Interviewer: The target is a Burkholderiales protein, the signal transduction histidine kinase internal region domain-containing protein.

Target sequence: MAELQSRIRPHFLFNALNTALALVQVDPPRAEGVLEDLSALFRVALAETGSAVSLDDEVDLAQRYLAIEQIRFGARLALAWDLDPAAATARLPPLVLQPLVENAVRHGVEPSPRGGTVRVRSRVLRGMVQLEVINSLPAEPGPPGSGLALANVRERLRLLHDLAGRLHTEQRDGHFIARIEVPL

Starting minibinder: QDRRDEREQELQDAILEFIAEFDASKEEIERLRGSSPADQREFKAYRNASIVRRFLDSLIRAALAAQ

Structure prediction before any mutation:
Amino acid sequence: MAELQSRIRPHFLFNALNTALALVQVDPPRAEGVLEDLSALFRVALAETGSAVSLDDEVDLAQRYLAIEQIRFGARLALAWDLDPAAATARLPPLVLQPLVENAVRHGVEPSPRGGTVRVRSRVLRGMVQLEVINSLPAEPGPPGSGLALANVRERLRLLHDLAGRLHTEQRDGHFIARIEVPL
Amino acid sequence: QDRRDEREQELQDAILEFIAEFDASKEEIERLRGSSPADQREFKAYRNASIVRRFLDSLIRAALAAQ
């Protein structure tokens, strides 16, 4: 059995549920949207592992997660999507993009009172797909993460694609970049 | 090890209950088509609030069981 806590953080669950509860009376359609998005994330997290999913499926899950966080952070979360349709069918482990977008919110938006940016980008280069999550870095850095989530992503990519599945990270020009590379 | 397994199982059970209750709630609301739009909104808000409160209670109990 895959460990659910490694796929869905309890902190996110409590925040998402409190967001839904705060909205249930004042904006019922939006509250229901949060619950629908949570349900979609849960179904993937509970599914038996061993099947790859498409990059489009992973982007859909990331969009659902970020829609919930958008309600919590409002204008402090500036989202940009730069997706190449040619990359859509790339094979990825399920919920592999989730830790990257969670990391981007935790380190780029949460510690920044004026907010931050999160960009999700996909490209095809020479038969390889690059899927990137790029977040701005605050002037005052927050506490460092443990790195366990990204190490897990790196291992799952290796299990699916062997040496062709990679995760690269870097900081450049005030941004943090996490880049998944897989064959098309 | 046994306590970690119990926490994981309790989290999984809470998630499965949420999914089942949310799916059932959507079917129940669809059967209320004869009701006014305002009545449907009020019922939906009540049912969704109940589902969220139960799920939060389950998560809290799962966290306490780990102690």
């Amino acid at each position: 059995m895959a460990e659910l806590q490694s796929r869905i953080r309890p902190h996110f669950l409590f925040n998402a549920l409190n967001t839904a509860l705060a909205l249930v009376q004042v904006d019922p359609p939006r509250a229901e949207g949060v619950l629908e998005d949570l349900s979609a994330l849960f179904r993937v997290a509970l599914a038996e592992t061993g099947s790859a999913v498409s990059l489009d499926d992973e982007v859909d899950l990331a969009q659902r997660y970020l829609a919930i966080e958008q309600i919590r952070f409002g204008a402090r979360l500036a989202l940009a999507w730069d997706l190449d349709p040619a990359a859509a069918t790339a094979r990825l482990p399920p919920l592999v993009l989730q830790p990257l977008v969670e990391n981007a919110v935790r380190h780029g938006v949460e510690p920044s009172p004026r907010g931050g940016t999160v960009r999700v980008r996909s490209r095809v280069l020479r038969g390889m797909v690059q899927l990137e999550v790029i977040n701005s870095l605050p002037a005052e850095p927050g506490p460092p993460g443990s790195g366990l989530a990204l190490a897990n992503v790196r291992e799952r990519l290796r299990l699916l694609h062997d040496l062709a599945g990679r995760l690269h990270t870097e900081q450049r020009d005030g941004h943090f970049i996490a880049r998944i590379e897989v064959p098309l | 090890q046994d306590r970690r397994d119990e926490r994981e199982q309790e989290l999984q059970d809470a998630i499965l209950e949420f999914i089942a209750e949310f799916d059932a709630s959507k079917e129940e609301i669809e059967r209320l088509r004869g009701s006014s739009p305002a009545d449907q909104r009020e019922f939906k808000a009540y049912r969704n609030a109940s589902i969220v409160r139960r799920f939060l209670d389950s998560l809290i109990r799962a966290a306490l069981a780990a102690q």

Designer: All the structures and binding effects discussed here are predictions, not measurements.

Interviewer: What happens with I15L, R53K and F55L in the binder?

Designer: Predicted binding is essentially unchanged, so the starting design remains the parent sequence, the one we build on. Each new side chain keeps the old target partners: Leu4, Phe42 and Leu46 for position 15, Leu21 for 53, and Leu17 and Phe42 for 55. Preserving hydrophobic character and charge probably explains the tolerance.

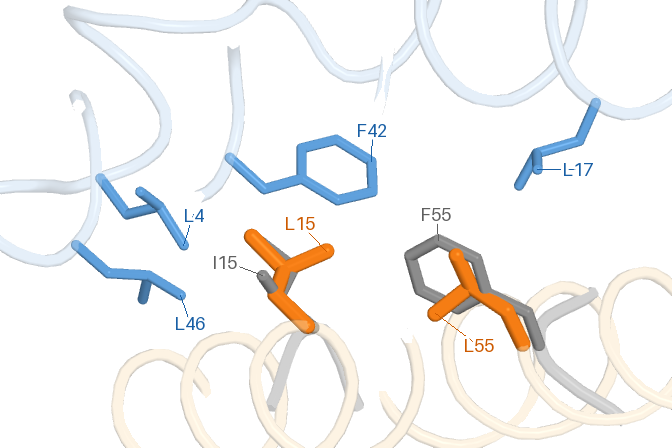
I15L and F55L beside target Leu4, Leu17, Phe42 and Leu46, with old side chains gray, new ones orange and target residues blue. Only one of the repeated predictions is pictured each time, with dashes for its possible hydrogen bonds; the text goes by what most predictions agree on, which may be fewer bonds.

Interviewer: How about A49V with F55S?

Designer: The modelled interaction gets much weaker. Binder Val49 still meets target Val24, but Ser55 gives up the phenylalanine's packing against target Leu17 and Phe42, and nearby binder residues lose contacts too. A small polar group likely leaves that greasy patch uncovered, though the valine may share the blame.

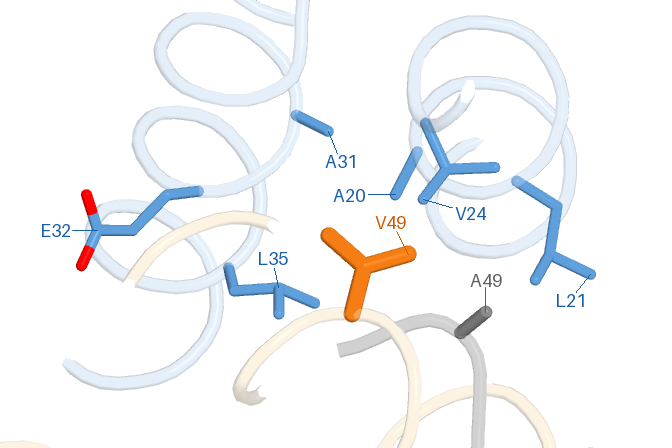
A49V among target Ala20, Leu21, Val24 and Leu35.

Interviewer: And L11F, A49G and I60R?

Designer: This design comes out ahead in the prediction and becomes the parent sequence. Where binder Leu11 reaches only target Leu4, Phe11 also covers Gln5, Pro10 and Leu13. Binder Gly49 merely grazes target Val24, and Arg60 keeps the isoleucine's contact with target Phe14. The ring's wider coverage is a plausible cause, but it isn't tested alone.

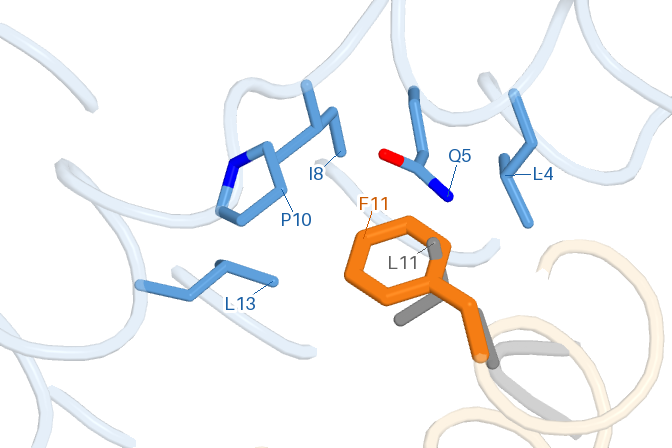
L11F with target Leu4, Gln5, Pro10 and Leu13.

Interviewer: What do E8A, F11L and N48D do?

Designer: Computed binding goes down sharply. Binder Ala8 cannot make the glutamate's hydrogen bonds to target Leu4 and Gln5, and Leu11 hardly reaches the surface. Binder Asp48 also brings a negative charge close to target Glu32. Lost bonds, lost packing and repulsion could all contribute.

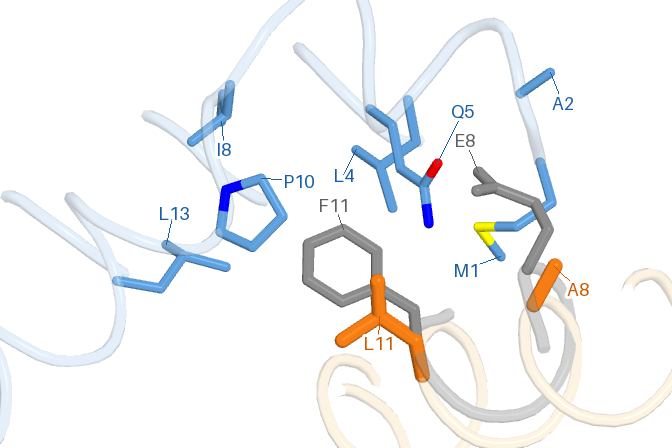
F11L and E8A near target Met1, Leu4, Gln5 and Pro10.

Interviewer: What if F11L comes with F22I instead?

Designer: That ranks lower. Position 11 again loses its broad packing. Binder Phe22 spans target Glu32, Leu35, Glu36 and Ser39, whereas isoleucine retains only Leu35. Both sites seem to suit a wide aromatic face better than a smaller branched chain.

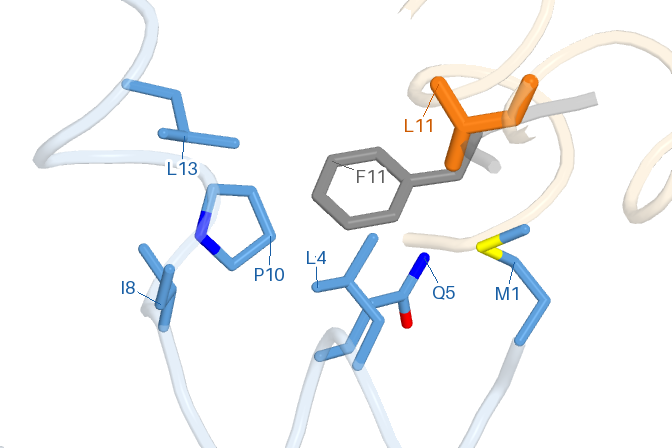
F11L beside target Leu4, Gln5, Pro10 and Leu13.

Interviewer: How do E8V and L59D fare?

Designer: Predicted binding is greatly reduced, and the binder has no reliable placement. In the parent sequence, Glu8 hydrogen-bonds to target Leu4 and Gln5, while Leu59 lies against target Leu13 and Phe14. Valine's side chain cannot form those bonds, and burying aspartate against hydrophobic residues is probably costly.

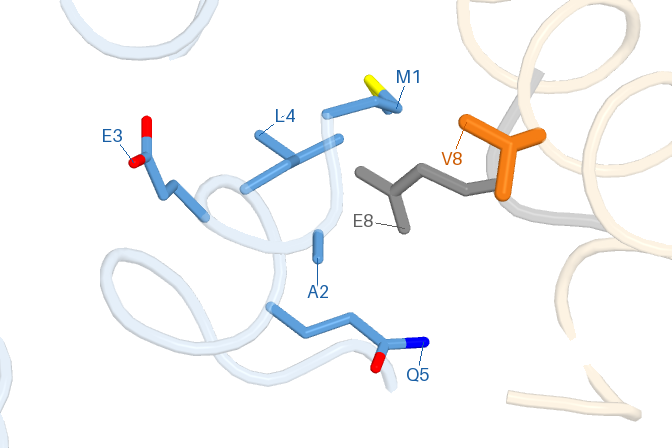
E8V with target Glu3, Leu4 and Gln5.

Interviewer: What about F22K, V52E and L59V?

Designer: The design falls far behind in the prediction, with a pose too uncertain to read. Binder Val52 normally sits among target Leu17, Leu21 and Leu35, an unlikely home for a charge. Losing the ring at 22 and shortening 59 may compound the damage.

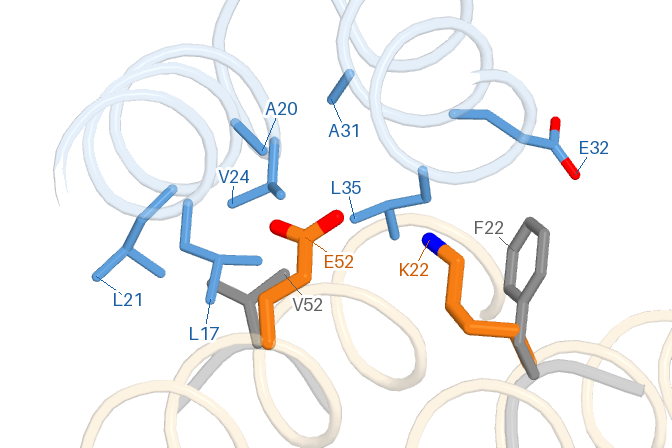
V52E and F22K, laid onto the parent sequence's pose, near target Leu17, Leu21, Glu32 and Leu35.

Interviewer: And the pair I15F and L59F?

Designer: The modelled interaction gets weaker. Binder Phe15 adds target Leu13 and Ala45 to its partners, but Phe59 shifts from target Leu13 and Phe14 to Leu17 and Phe42. Binder Phe55 loses those very residues, which suggests that the rings compete for one surface.

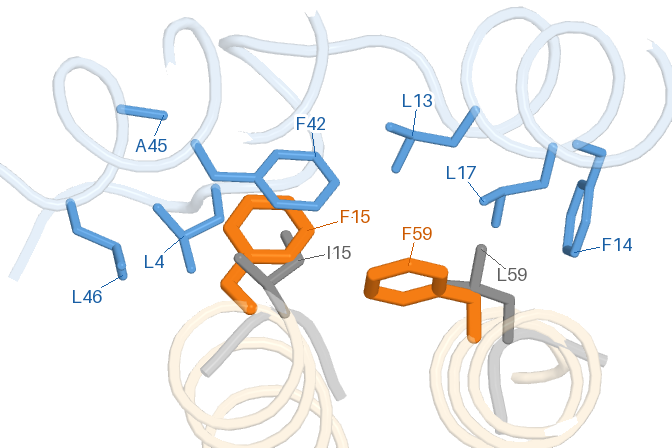
I15F and L59F among target Leu13, Phe14, Leu17 and Phe42.

Interviewer: Where does E8F with A45L land?

Designer: It ranks much lower. Binder Leu45 rests on target Val24, Gln25 and Pro28, a region alanine only skims. Binder Phe8 trades hydrogen bonds for packing against target Met1, Ala2 and Leu4, while binder Phe11 loses Leu4. The added hydrophobic contact apparently cannot make up for those losses.

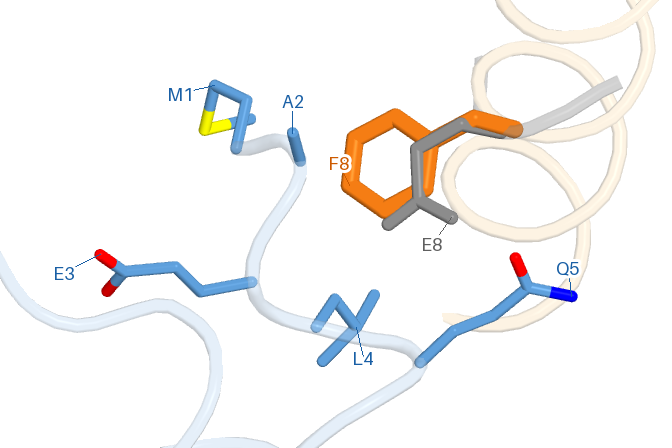
E8F beside target Met1, Ala2 and Leu4.

Interviewer: What comes of K44Y and L56F?

Designer: Computed binding drops steeply. Binder Tyr44 touches target Pro28 and Glu32 but lacks the charge for lysine's salt bridge to Glu32. Binder Phe56 keeps target Phe14 and Leu17 and adds Asn18, while binder Arg60 comes off Phe14. The missing charge pair, crowding, or both could be responsible.

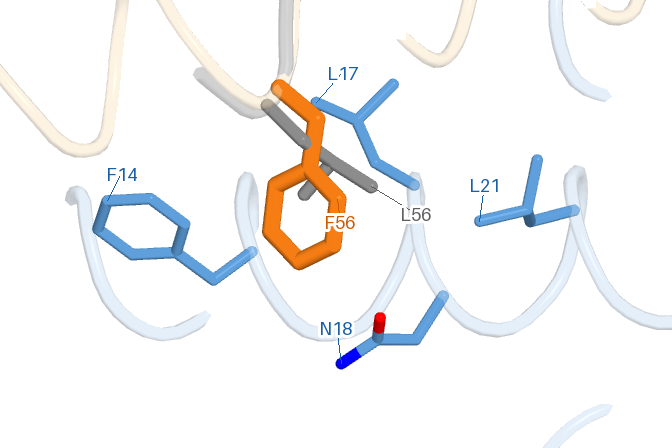
L56F with target Phe14, Leu17 and Asn18.

Interviewer: How does I19F with L56M compare?

Designer: It comes out well behind in the prediction. Position 19 extends from target Phe42 to Ser39, Arg43 and Leu46, but binder Met56 loses target Phe14, and binder Glu8 and Phe11 each lose some contact. Bulk at 19 may disturb packing further along the first helix.

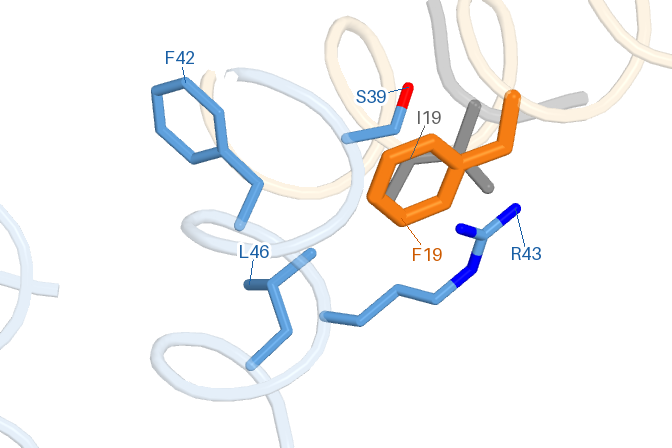
I19F near target Ser39, Phe42, Arg43 and Leu46.

Interviewer: And I19W, K44R and N48W?

Designer: Predicted binding is reduced. Binder Trp19 gains a hydrogen bond to target Ser39, Trp48 spreads from target Leu35 to Pro28 and Glu32, and binder Arg44 preserves the salt bridge. However, binder Gln12 and Ile15 both lose target Leu4. Again, local gains from large rings seem to be paid for elsewhere.

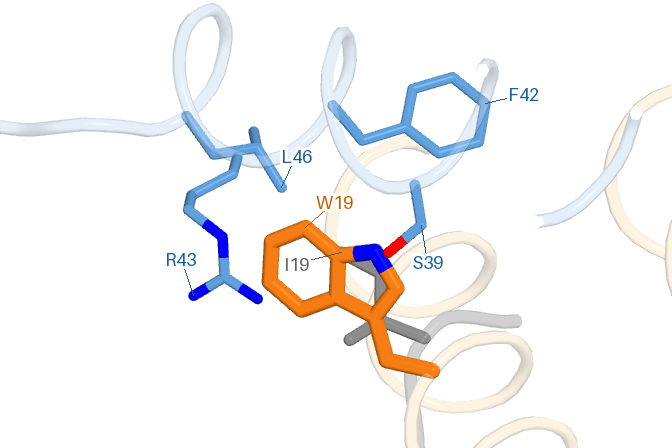
I19W beside target Ser39, Phe42, Arg43 and Leu46.

Interviewer: What is the result of E8D, I19Y and F22L?

Designer: The design ranks far lower, with no trustworthy pose to explain why. Aspartate may be too short for binder Glu8's hydrogen bonds, leucine offers less surface than binder Phe22, and position 19 again carries a ring. Their effects can't be separated.

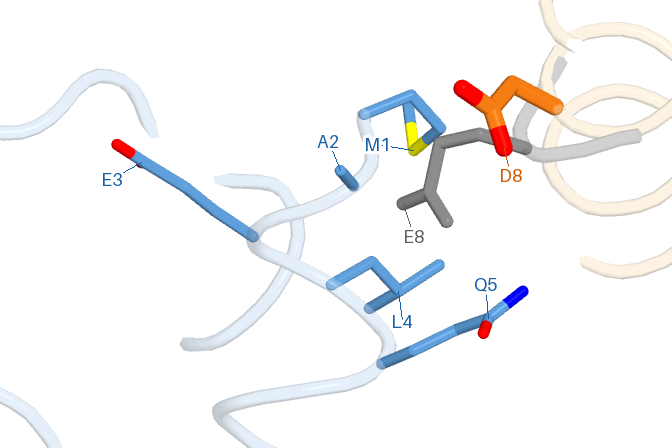
E8D with target Glu3, Leu4 and Gln5.

Interviewer: What about K44R together with V52I?

Designer: The modelled interaction gets stronger, and this becomes the parent sequence. Binder Arg44 maintains lysine's salt bridge with target Glu32. Binder Ile52 keeps target Leu17, Leu21 and Leu35 and also reaches Ala20. Its extra carbon plausibly fills spare hydrophobic space, though either substitution could supply the gain.

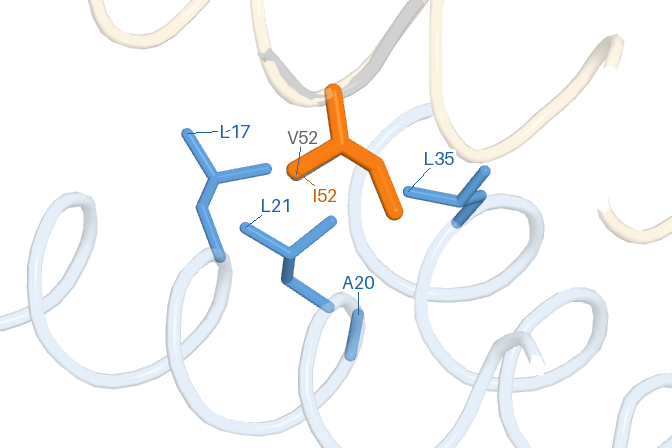
V52I among target Leu17, Ala20, Leu21 and Leu35.

Interviewer: How do R4W, R53F and F55Y turn out?

Designer: Computed binding goes down a long way, and the binder's position is uncertain. In the parent sequence, Arg4 has no stable partner, Arg53 lies on target Leu21, and binder Phe55 covers target Leu17 and Phe42. Burying tyrosine's hydroxyl there could be unfavorable, but the contacts can't settle it.

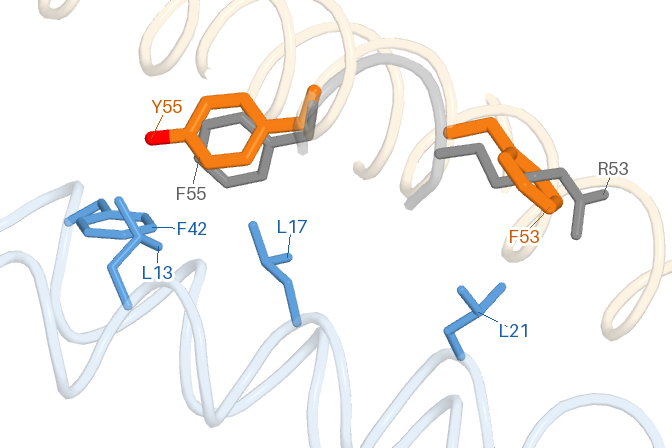
F55Y and R53F near target Leu17, Leu21 and Phe42.

Interviewer: And L56G with L59M?

Designer: They come out about level in the prediction, so the parent sequence stays. Binder Met59 keeps target Leu13 and Phe14, while Gly56 largely gives up target Phe14 and Leu17. New packing elsewhere, including binder Ile52 on target Val24, may compensate. Leucine at 56 appears dispensable here.

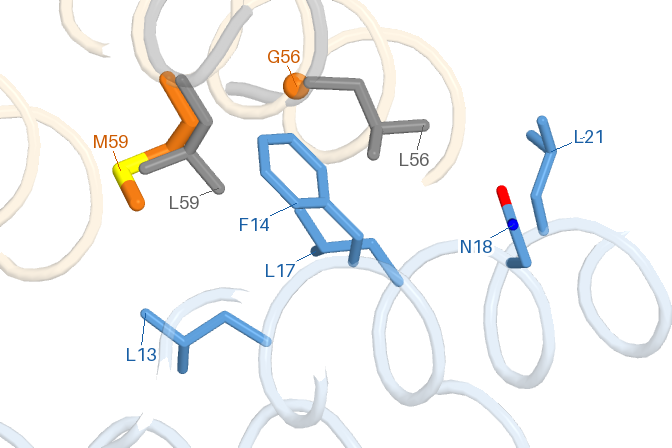
L59M and L56G with target Leu13, Phe14 and Leu17.

Interviewer: What do D5E, Q12K and I19M give?

Designer: Predicted binding is about the same, and they aren't carried forward. Binder position 5 loses target Met1, but position 12 keeps target Leu4 and Leu46, and 19 keeps target Phe42 and Arg43. These flexible side chains seem able to reproduce the earlier packing.

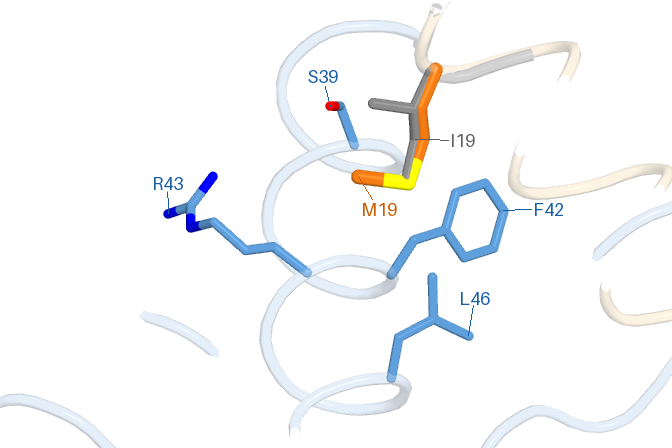
I19M beside target Phe42 and Arg43.

Interviewer: What happens with E8D and F18V?

Designer: The design ranks lower. Binder Asp8 only brushes target Met1 and Ala2, without the hydrogen bonds to Leu4 and Gln5. Binder Val18 loses the ring's hold on target Leu35, Ser39 and Phe42. Each substitution keeps its broad chemistry, so insufficient reach is the likely problem.

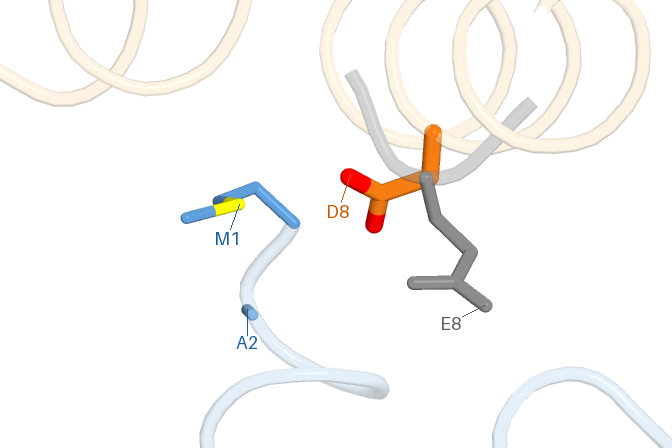
E8D near target Met1 and Ala2, with the old binder laid onto the new pose.

Interviewer: Which design is best overall?

Designer: The one carrying L11F, K44R, A49G, V52I and I60R. Its predicted binding is improved over the start, and its interface is modelled with confidence.

Final sequence: QDRRDEREQEFQDAILEFIAEFDASKEEIERLRGSSPADQREFRAYRNGSIIRRFLDSLRRAALAAQ

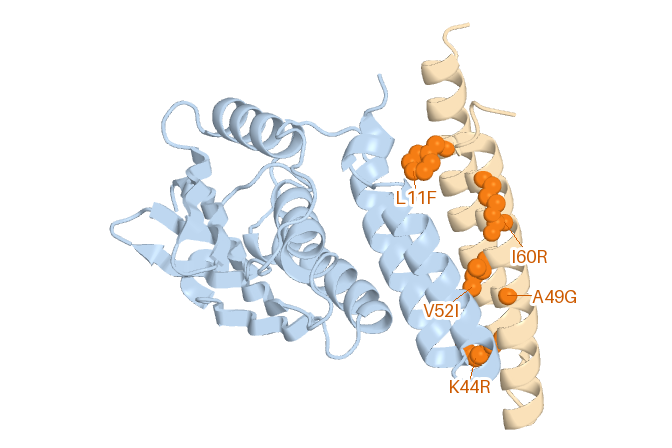
The whole final complex, with the target pale blue, the binder pale orange and side chains that differ from the start as orange spheres.

Interviewer: So what does this target want from a binder?

Designer: The predictions favor a closely fitted hydrophobic face with polar anchors at its edges, although grouped substitutions leave each preference an inference. On the binder's first helix, that means phenylalanines at 11, 18 and 22, covering target Leu4, Phe42 and Leu35, with medium nonaromatic chains at 15 and 19. On the second, it means isoleucine at 52 among the target's leucines, phenylalanine or leucine at 55, and leucine or methionine at 59.

For anchors, they favor glutamate at 8, long enough to hydrogen-bond to target Gln5 and the Leu4 backbone, and a positive charge at 44 facing target Glu32. Binder Asp23 also pairs with target Arg43, though it is never varied. They disfavor polar groups at 52, 55 and 59, an acid at 48, shortened side chains at 8, 11, 18 and 22, and new rings at 15, 19, 56 and 59, where added contact comes with losses elsewhere.